# Replacements in an antibody Fv against an L7ae-like protein

The target is the 50S ribosomal protein L7ae-like protein from Bacillales.

Target sequence: MSYEKVFQANKTIIGTKQTVKAIPKNLVKEIFVALDADDRVIQPAIQTAKEHKVKITFVESKKELGKAVGLSVAAAVVALAV

Starting Fv, numbered sequentially along each chain: VH: QVQLQQSGPELVKPGASVKMSCKASGYTFTFHDIGWVKQRTGQGLEWIGEIFPYIGLVYYNEKFKDKATLTADKSSNTAYMQLSSLTSEDSAVYFCARIVEEDDVRKWYWGQGTTVTVSS VL: DIELTQSPASLSASVGETVTITCRASGNVEDYVAWYQQKQGKSPQLLVYKASTLADGVPSRFSGSGSGTQYSLKINSLQPEDFGSYYCQHSEDQFETTFGGGTKLEIK

Predicted starting complex, target first:
């Protein structure tokens, strides 16, 4: 599982709530979801992405996902913007 | 050595259901999607769907969503496909495949296939 | 949804000949095209991915090319073990995977 695509991304949306809002607006081309995150945190993003046929890529670690977008804290979900 | 070992041939009657298995070894089963494909005798390949075993997330070809049910058992490294309400149209070889994705490139590595024969 | 049209549906060629199989997509697939070889009674085996990248262990007489909606698989200096069926495939995510109708290659 690779974090490089997130690290190289020009525009990102961080977090489940913001990702869920952005997907129906066609602002999201792909989401990255950490498998060690709480299921209740990640499921709304997974379901919304699936409903809108937005690509879903899983990664192992929310700590590493947060690091890939320059955070000092974990990120359970990161969206790549269009 | 990576292997997908599929269950043996099935001879079944119309209207019945059949459940076949795809046992994985030699890699981390939960980290790769398992795809499923239908091939009727002398015909091409049709994508049925795929499953991400870590969380059981399933994606179906719309054509097959009422025919096929995909599941996975993480403890046995085994993916399953159940076909319901069998007709002669369902007679085919069914393949499972490990899907390895890097940089949006999806490479398929196939099991040996399970032959299903529906006969009245 | 993307449709893939392979041509020809079948062809016959002699050992040593060069053959080309084509795959036309109904829309731009951005090189997310793979080629699989299926020998009689066997499972498909990966030959080419990302339009032109040869899979590990595949002989260099195989090559893929193309862009946009038009893709090709070329087999130089055809060998007896090359007979079978060939399929192009498009897949870039978990929501859509499409195969071409196949090309049956018979060796004289």
């Amino acid at each position: 599982m690779s974090y490089e695509k997130v690290f190289q991304a020009n525009k990102t949306i961080i977090g489940t709530k913001q990702t869920v809002k952005a997907i129906p607006k066609n602002l999201v081309k792909e989401i990255f979801v950490a498998l060690d995150a709480d299921d209740r945190v990640i499921q709304p993003a997974i379901q919304t992405a699936k409903e809108h046929k937005v690509k879903i890529t899983f990664v192992e670690s929310k700590k590493e996902l947060g690091k890939a977008v320059g955070l000092s804290v974990a990120a359970a979900v990161v969206a790549l913007a269009v | 050595q990576v292997q997908l070992q599929q269950s043996g041939p099935e001879l079944v009657k119309p209207g019945a259901s059949v459940k076949m298995s795809c046992k994985a070894s030699g890699y981390t089963f939960t980290f790769h999607d398992i795809g499923w494909v239908k091939q009727r005798t002398g015909q091409g390949l049709e994508w049925i769907g795929e499953i991400f075993p870590y969380i059981g997330l399933v994606y179906y070809n719309e054509k097959f969503k009422d025919k096929a049910t995909l599941t996975a058992d993480k403890s046995s490294n085994t993916a399953y496909m159940q076909l319901s309400s069998l007709t002669s149209e369902d007679s085919a070889v069914y393949f499972c495949a490990r899907i390895v994705e890097e940089d949006d490139v999806r490479k398929w590595y196939w099991g040996q296939g399970t032959t299903v024969t529906v006969s009245s | 949804d993307i449709e893939l049209t392979q041509s020809p549906a079948s062809l016959s060629a002699s050992v040593g000949e060069t053959v080309t199989i084509t795959c036309r997509a109904s829309g731009n697939v951005e090189d997310y095209v793979a080629w699989y070889q299926q020998k009689q009674g066997k499972s498909p085996q990966l030959l080419v991915y990302k339009a032109s990248t040869l899979a590990d262990g595949v002989p260099s007489r195989f090559s893929g090319s193309g862009s946009g909606t038009q893709y090709s698989l070329k087999i130089n200096s055809l060998q007896p073990e090359d007979f079978g069926s060939y399929y192009c495939q498009h897949s870039e995510d978990q929501f859509e995977t499409t195969f071409g109708g196949g090309t049956k290659l018979e060796i004289k």

All structures and outcomes described here come from computational prediction, and none from experiment.

## H:F52L/L:F95Q

Predicted affinity falls sharply for H:F52L/L:F95Q relative to the starting design, which remains the current lead. In the lead, H:F52 of CDR-H2 rests against L35 and F58 of the target (target residues carry no chain prefix), while L:F95 of CDR-L3 lies against K50, K53 and V54. The mutant cannot be placed reliably on the target. Both replacements remove an aromatic ring, and their effects cannot be separated.

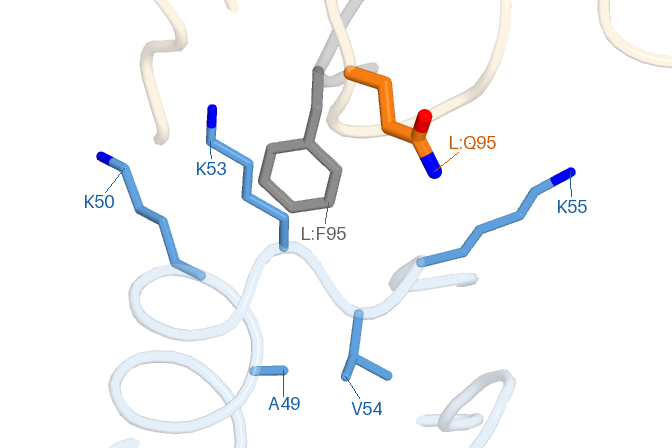
L:F95Q is overlaid on the earlier pose near K50, K53 and V54, with the old side chain gray, the new one orange and target residues blue. These views use one predicted model apiece and draw its polar contacts as dashes; some don't hold up in repeat predictions, and the text doesn't count them.

## L:F95D

L:F95D is predicted to bind far more weakly than the current lead. An aspartate might seem a natural partner for K50 and K53, yet no dependable binding mode emerges. Lysine has a long hydrocarbon stem beneath its charged tip, and the phenyl ring probably uses that nonpolar surface, together with V54, in a way a short carboxylate cannot.

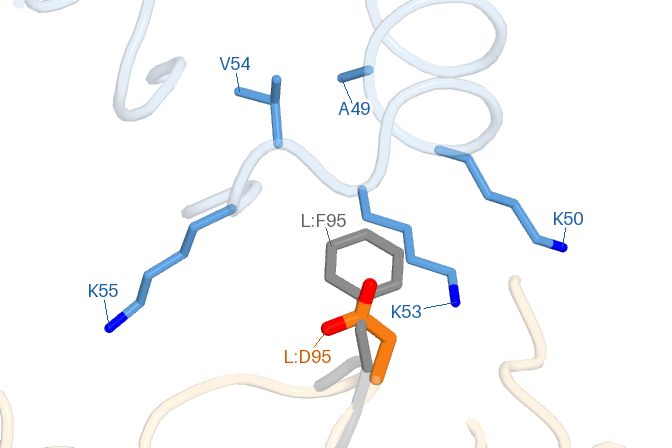
L:F95D is superimposed on the earlier pose beside target K50, K53 and V54.

## H:Y59A

H:Y59A is predicted to destabilize the complex severely. The CDR-H2 tyrosine lies against target K50, and with only a methyl group in its place, the position of the Fv becomes uncertain. This suggests that covering K50 matters, although the ring could also support the neighboring antibody loops.

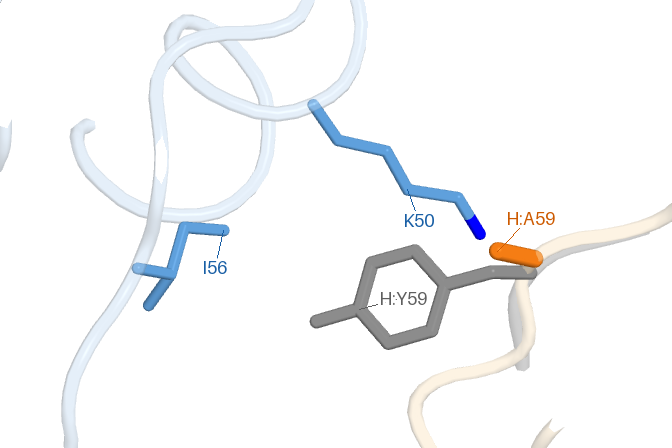
H:Y59A appears on the earlier pose with target K50 and I56.

## H:F52W

With H:F52W, predicted affinity drops steeply. Tryptophan preserves the aromatic character of the residue that meets L35 and F58, but the mutant has no well-defined pose. The larger indole may not fit the space that phenylalanine occupies between the loop and the target.

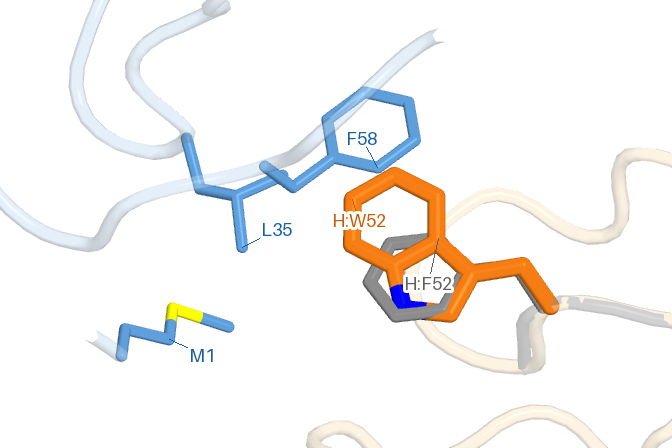
H:F52W is laid over the earlier pose next to target M1, L35 and F58.

## L:F95E

The L:F95E mutant is also predicted to bind much more weakly. Glutamate reaches farther than aspartate, yet again no reliable complex is obtained. The shared outcome suggests that a negative charge near K50 and K53 cannot substitute for the ring's packing against these lysines and V54.

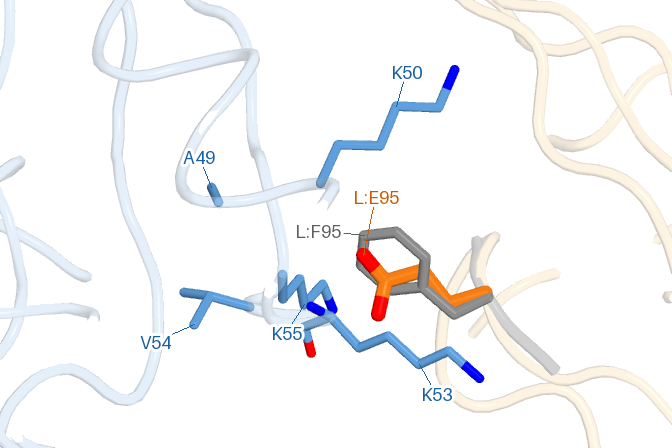
L:F95E is set on the earlier pose among target K50, K53 and V54.

## L:Q94F

A large fall in predicted affinity follows L:Q94F. In the current lead, this CDR-L3 glutamine hydrogen-bonds to the backbone of I56, in a target strand; the mutant yields no trustworthy pose. A phenyl side chain cannot satisfy a backbone polar group, and its bulk may also obstruct the loop's approach.

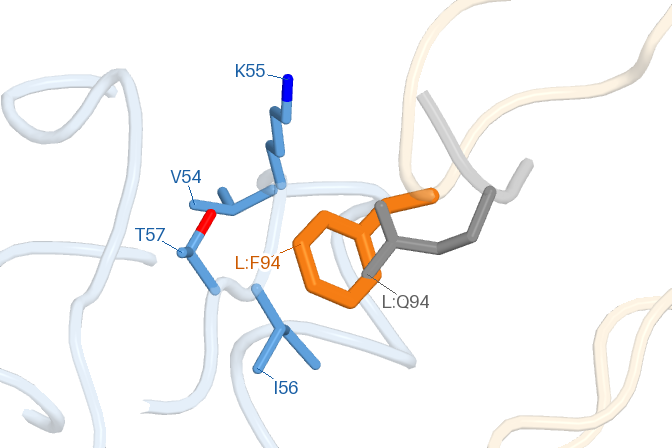
L:Q94F is overlaid on the earlier pose alongside target V54, K55, I56 and T57.

## H:E101D

Predicted affinity rises with H:E101D, and this mutant becomes the current lead. The CDR-H3 residue forms a salt bridge with target K55 both before and after the replacement, so the contacts alone do not explain the gain. One possibility is that the shorter, less flexible aspartate gives up less freedom in making the same ion pair.

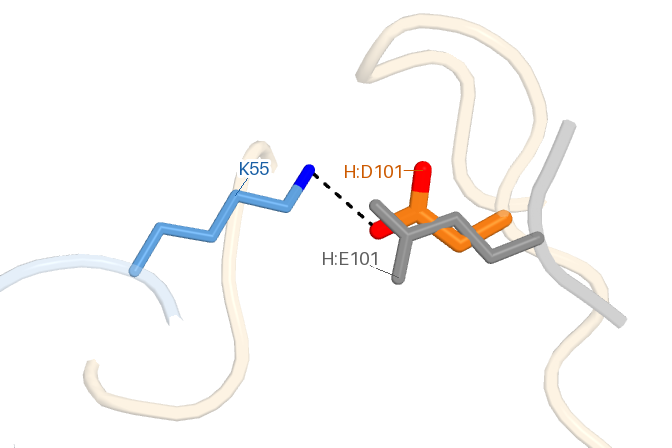
H:E101D is shown with target K55.

## H:E102T

H:E102T is predicted to bind more weakly than the current lead and is not retained. Neither glutamate nor threonine at this CDR-H3 position touches the target consistently, leaving the loss without a direct explanation. Removing a negative charge near a lysine-rich surface, or altering the loop's preferred shape, could be responsible.

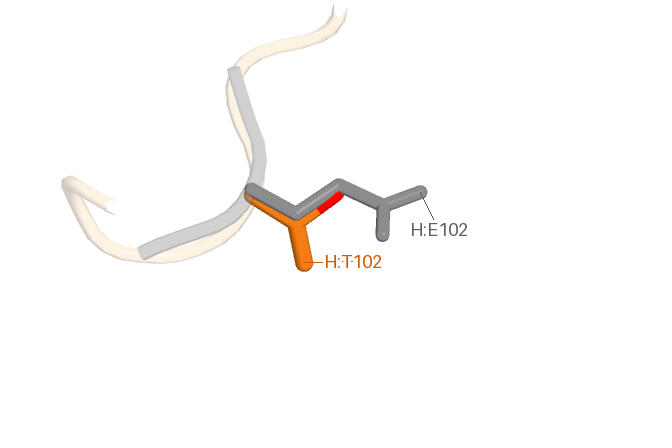
H:E102T is shown with no target residue near enough to draw.

## L:F95Y

L:F95Y is predicted to destabilize the complex substantially. Tyrosine keeps the packing against K50, K53 and V54 and adds a hydrogen bond to the V54 backbone, but the backbone hydrogen bond between L:E92 and K55 disappears. Accommodating the hydroxyl may displace CDR-L3. The position thus seems to require a close match to phenylalanine in both shape and polarity.

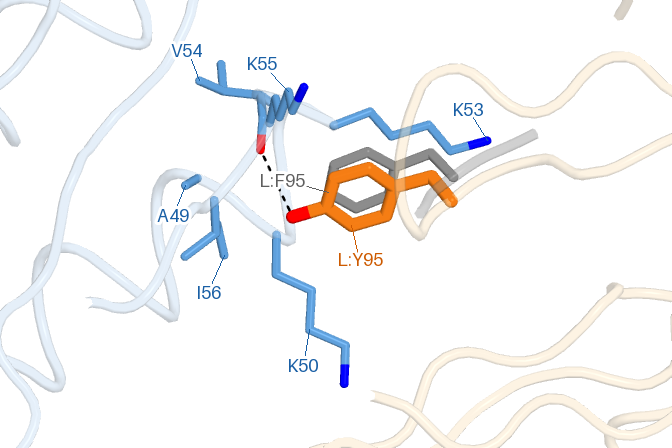
L:F95Y is shown near target K50, K53, V54 and K55.

## H:Y54R/H:L57T

Predicted affinity falls for the CDR-H2 mutant H:Y54R/H:L57T. Like the tyrosine before it, H:R54 contacts L35, and it adds hydrogen bonds to the backbone of L35 and A37 and a salt bridge with D39. H:T57, however, touches K50 instead of the hydrophobic I46 and F58 that leucine covers.

The Fv also shifts on the target: H:I55 leaves F58 for D39 and Q43, and H:F31 exchanges M1 for L35. The new polar bonds apparently fail to repay the lost nonpolar packing, though neither replacement can be blamed individually.

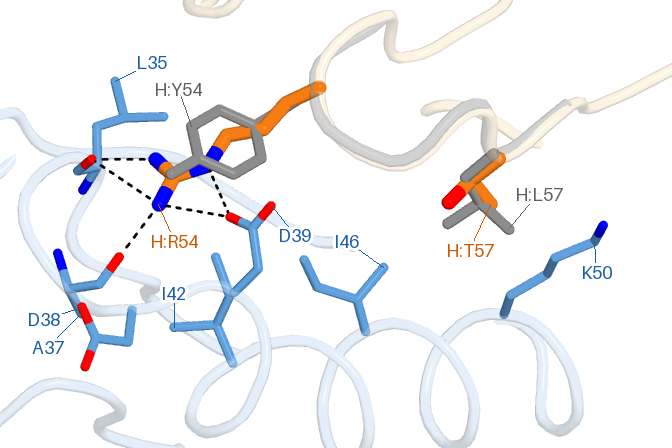
H:Y54R/H:L57T is shown with the old binder laid onto the new pose, near target L35, A37, D39, I46 and K50.

## H:Y59R/L:F95I

H:Y59R/L:F95I is predicted to bind far more weakly, with no reliable placement to inspect. Both original rings lie against K50. Arginine brings a like charge toward that lysine, while isoleucine stays hydrophobic but lacks a flat aromatic face. Either change could account for the loss.

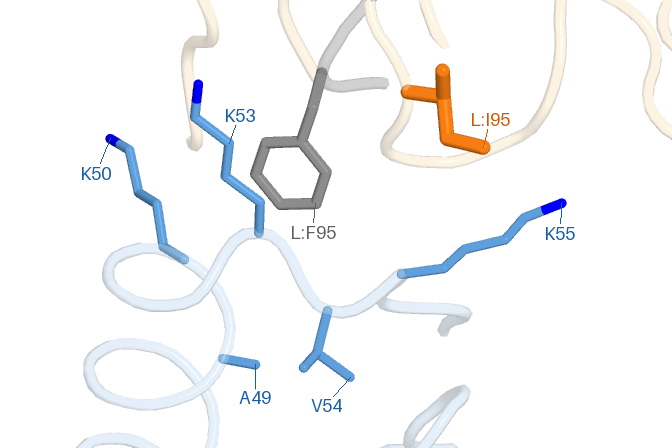
L:F95I is superimposed on the earlier pose beside target K50, K53 and V54.

## H:D101E/L:F95I

Predicted affinity again falls heavily with H:D101E/L:F95I, and the pose is uncertain. The heavy-chain replacement restores the starting glutamate, which is less favorable than aspartate but can still pair with K55 in a well-defined complex. Suspicion therefore rests mainly on the isoleucine, which may cover K50, K53 and V54 poorly, although it is not tested alone.

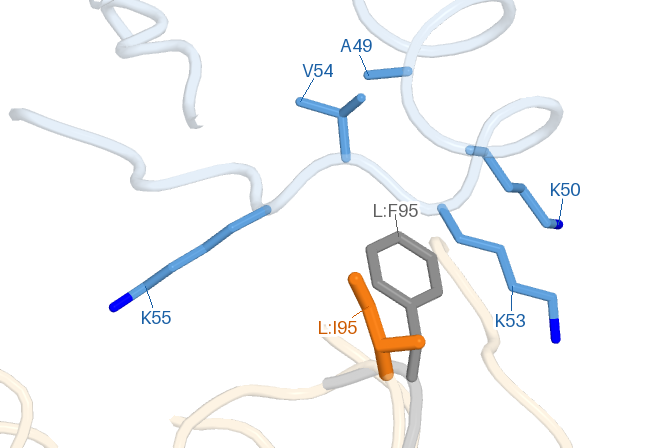
L:F95I is shown with target A49, K50, K53, V54 and K55.

## H:I55Y/L:E92Y

H:I55Y/L:E92Y is predicted to bind more tightly and becomes the current lead, with H:E101D carried forward. Where H:I55 touches only F58, the tyrosine extends over L35 and the helix residues I42 and I46 as well. In CDR-L3, L:Y92 preserves the backbone hydrogen bond to K55 and adds packing against that lysine.

Elsewhere, H:F31 gains contact with L35, H:Y54 hydrogen-bonds to the L35 backbone, and H:D104 settles against K5. Broader burial of nonpolar surface plausibly underlies the improvement, but the share due to each tyrosine is unknown.

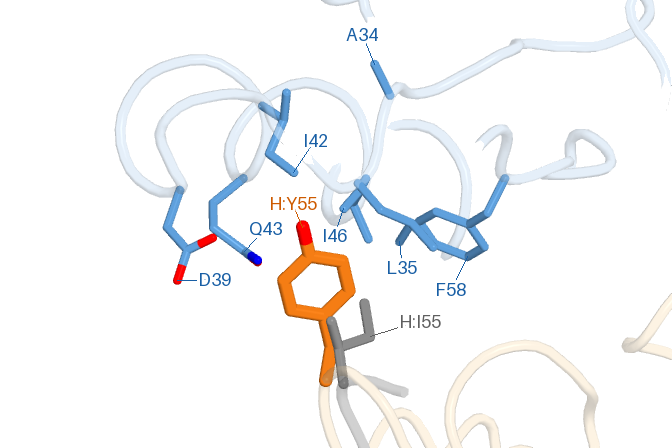
H:I55Y is shown among target L35, I42, I46 and F58.

## H:Y55T

Against this lead, H:Y55T lowers predicted affinity greatly. Threonine retains F58 but no longer reaches L35, I42 or I46. Farther away, H:D104 loses its salt bridge with K55, while also escaping the like charge of E30. A small side chain seems to leave the hydrophobic patch uncovered, with consequences extending to CDR-H3.

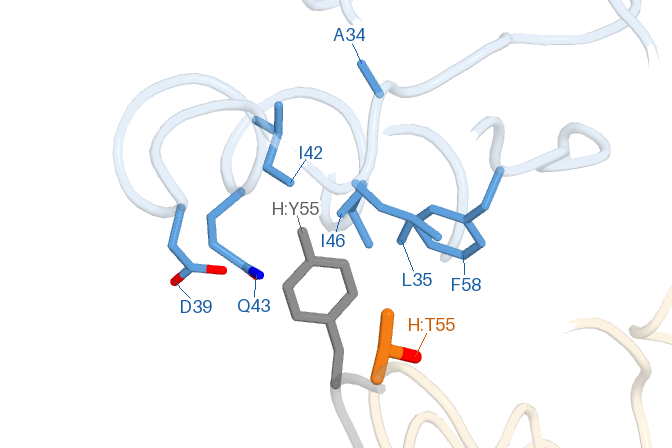
H:Y55T is shown facing target L35, I42, I46 and F58.

## H:I34M

H:I34M leaves predicted affinity essentially unchanged, and the current lead keeps its isoleucine. This CDR-H1 position makes no persistent contact with the target in either form. Exchanging similarly sized hydrophobic residues away from the interface is evidently tolerated here.

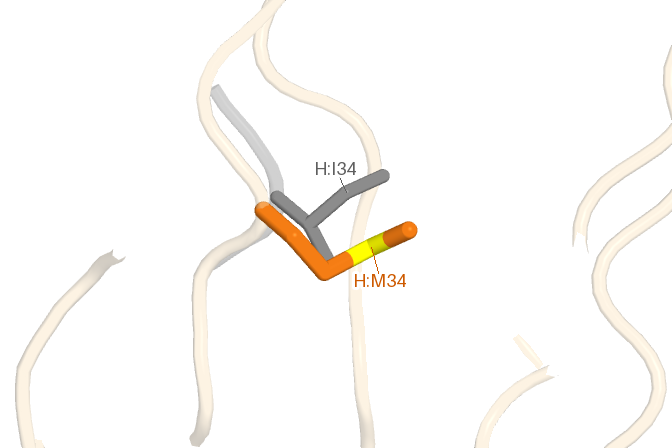
H:I34M is shown without target residues, as none lies close enough.

## L:D93W

L:D93W is predicted to destabilize the complex markedly. Aspartate lies against K55, whereas tryptophan spreads over K53, V54 and K55, and H:L57 picks up contact with K50. At the same time, L:F95 loses K50 and V54, and L:Q94 no longer packs against I56. The indole appears to gain its surface by dislodging its CDR-L3 neighbors.

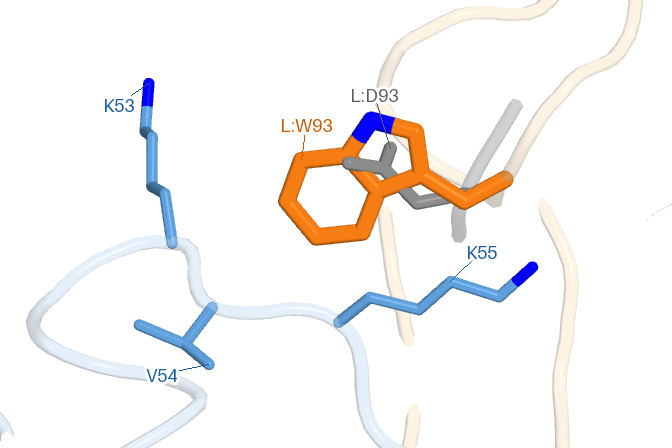
L:D93W is shown against target K53, V54 and K55.

## H:Y55R

For H:Y55R, the fall in predicted affinity is large. Arginine forms a salt bridge with D39 but gives up the tyrosine's packing on L35, I42, I46 and F58, and H:L57 loses I46. Taken with the threonine mutant, this suggests that the site rewards broad nonpolar coverage, which an ion pair at its edge cannot replace.

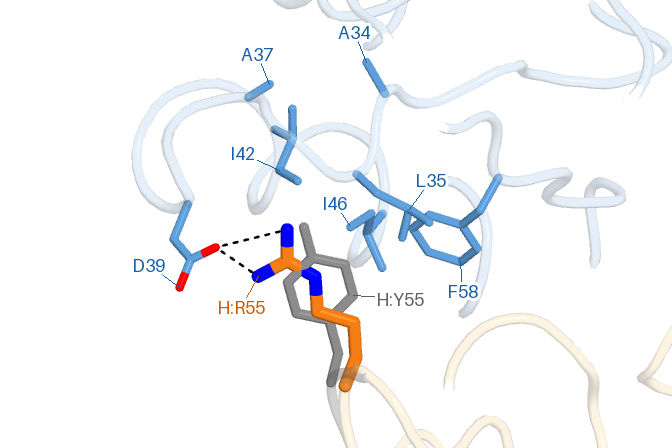
H:Y55R is shown near target L35, D39, I42, I46 and F58.

## The resulting design and the target's preferences

The best design carries H:I55Y/H:E101D/L:E92Y. It is predicted to bind far more tightly than the starting Fv, and its interface is modelled with confidence.

Its sequence is: VH: QVQLQQSGPELVKPGASVKMSCKASGYTFTFHDIGWVKQRTGQGLEWIGEIFPYYGLVYYNEKFKDKATLTADKSSNTAYMQLSSLTSEDSAVYFCARIVDEDDVRKWYWGQGTTVTVSS VL: DIELTQSPASLSASVGETVTITCRASGNVEDYVAWYQQKQGKSPQLLVYKASTLADGVPSRFSGSGSGTQYSLKINSLQPEDFGSYYCQHSYDQFETTFGGGTKLEIK

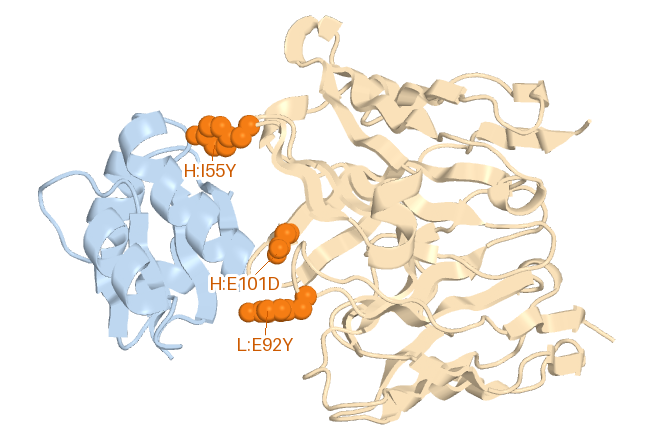
The whole final complex is shown with the target pale blue, the binder pale orange and the side chains that differ from the start as orange spheres.

The predictions favor broad hydrophobic coverage of target L35, I42, I46 and F58. Tyrosine suits H:55, and phenylalanine is preferred to tryptophan at H:52. H:F31, H:Y54 and H:L57 complete this surface, although their individual contributions are not established.

Around K50, K53 and V54, the predictions favor aromatic rings against the lysine stems: tyrosine at H:59 and, specifically, phenylalanine at L:95. Negative charge appears better placed in CDR-H3, where H:D101 pairs with K55, H:D104 pairs with K5 and K55, and glutamate is preferred to threonine at H:102. The favored design also keeps L:Y92 and the small L:D93 against K55, and preserves the hydrogen bonds from the backbones of H:V58 and L:Y92 to K50 and K55, and from L:Q94 to the I56 backbone.

The changes to avoid are acids or a hydroxylated ring at L:95, bulky aromatics at L:93 and L:94, and small side chains at H:55 and H:59. More generally, the predictions disfavor a new salt bridge, hydrogen bond or patch of contact when it comes at the expense of the packing and backbone bonds already in place.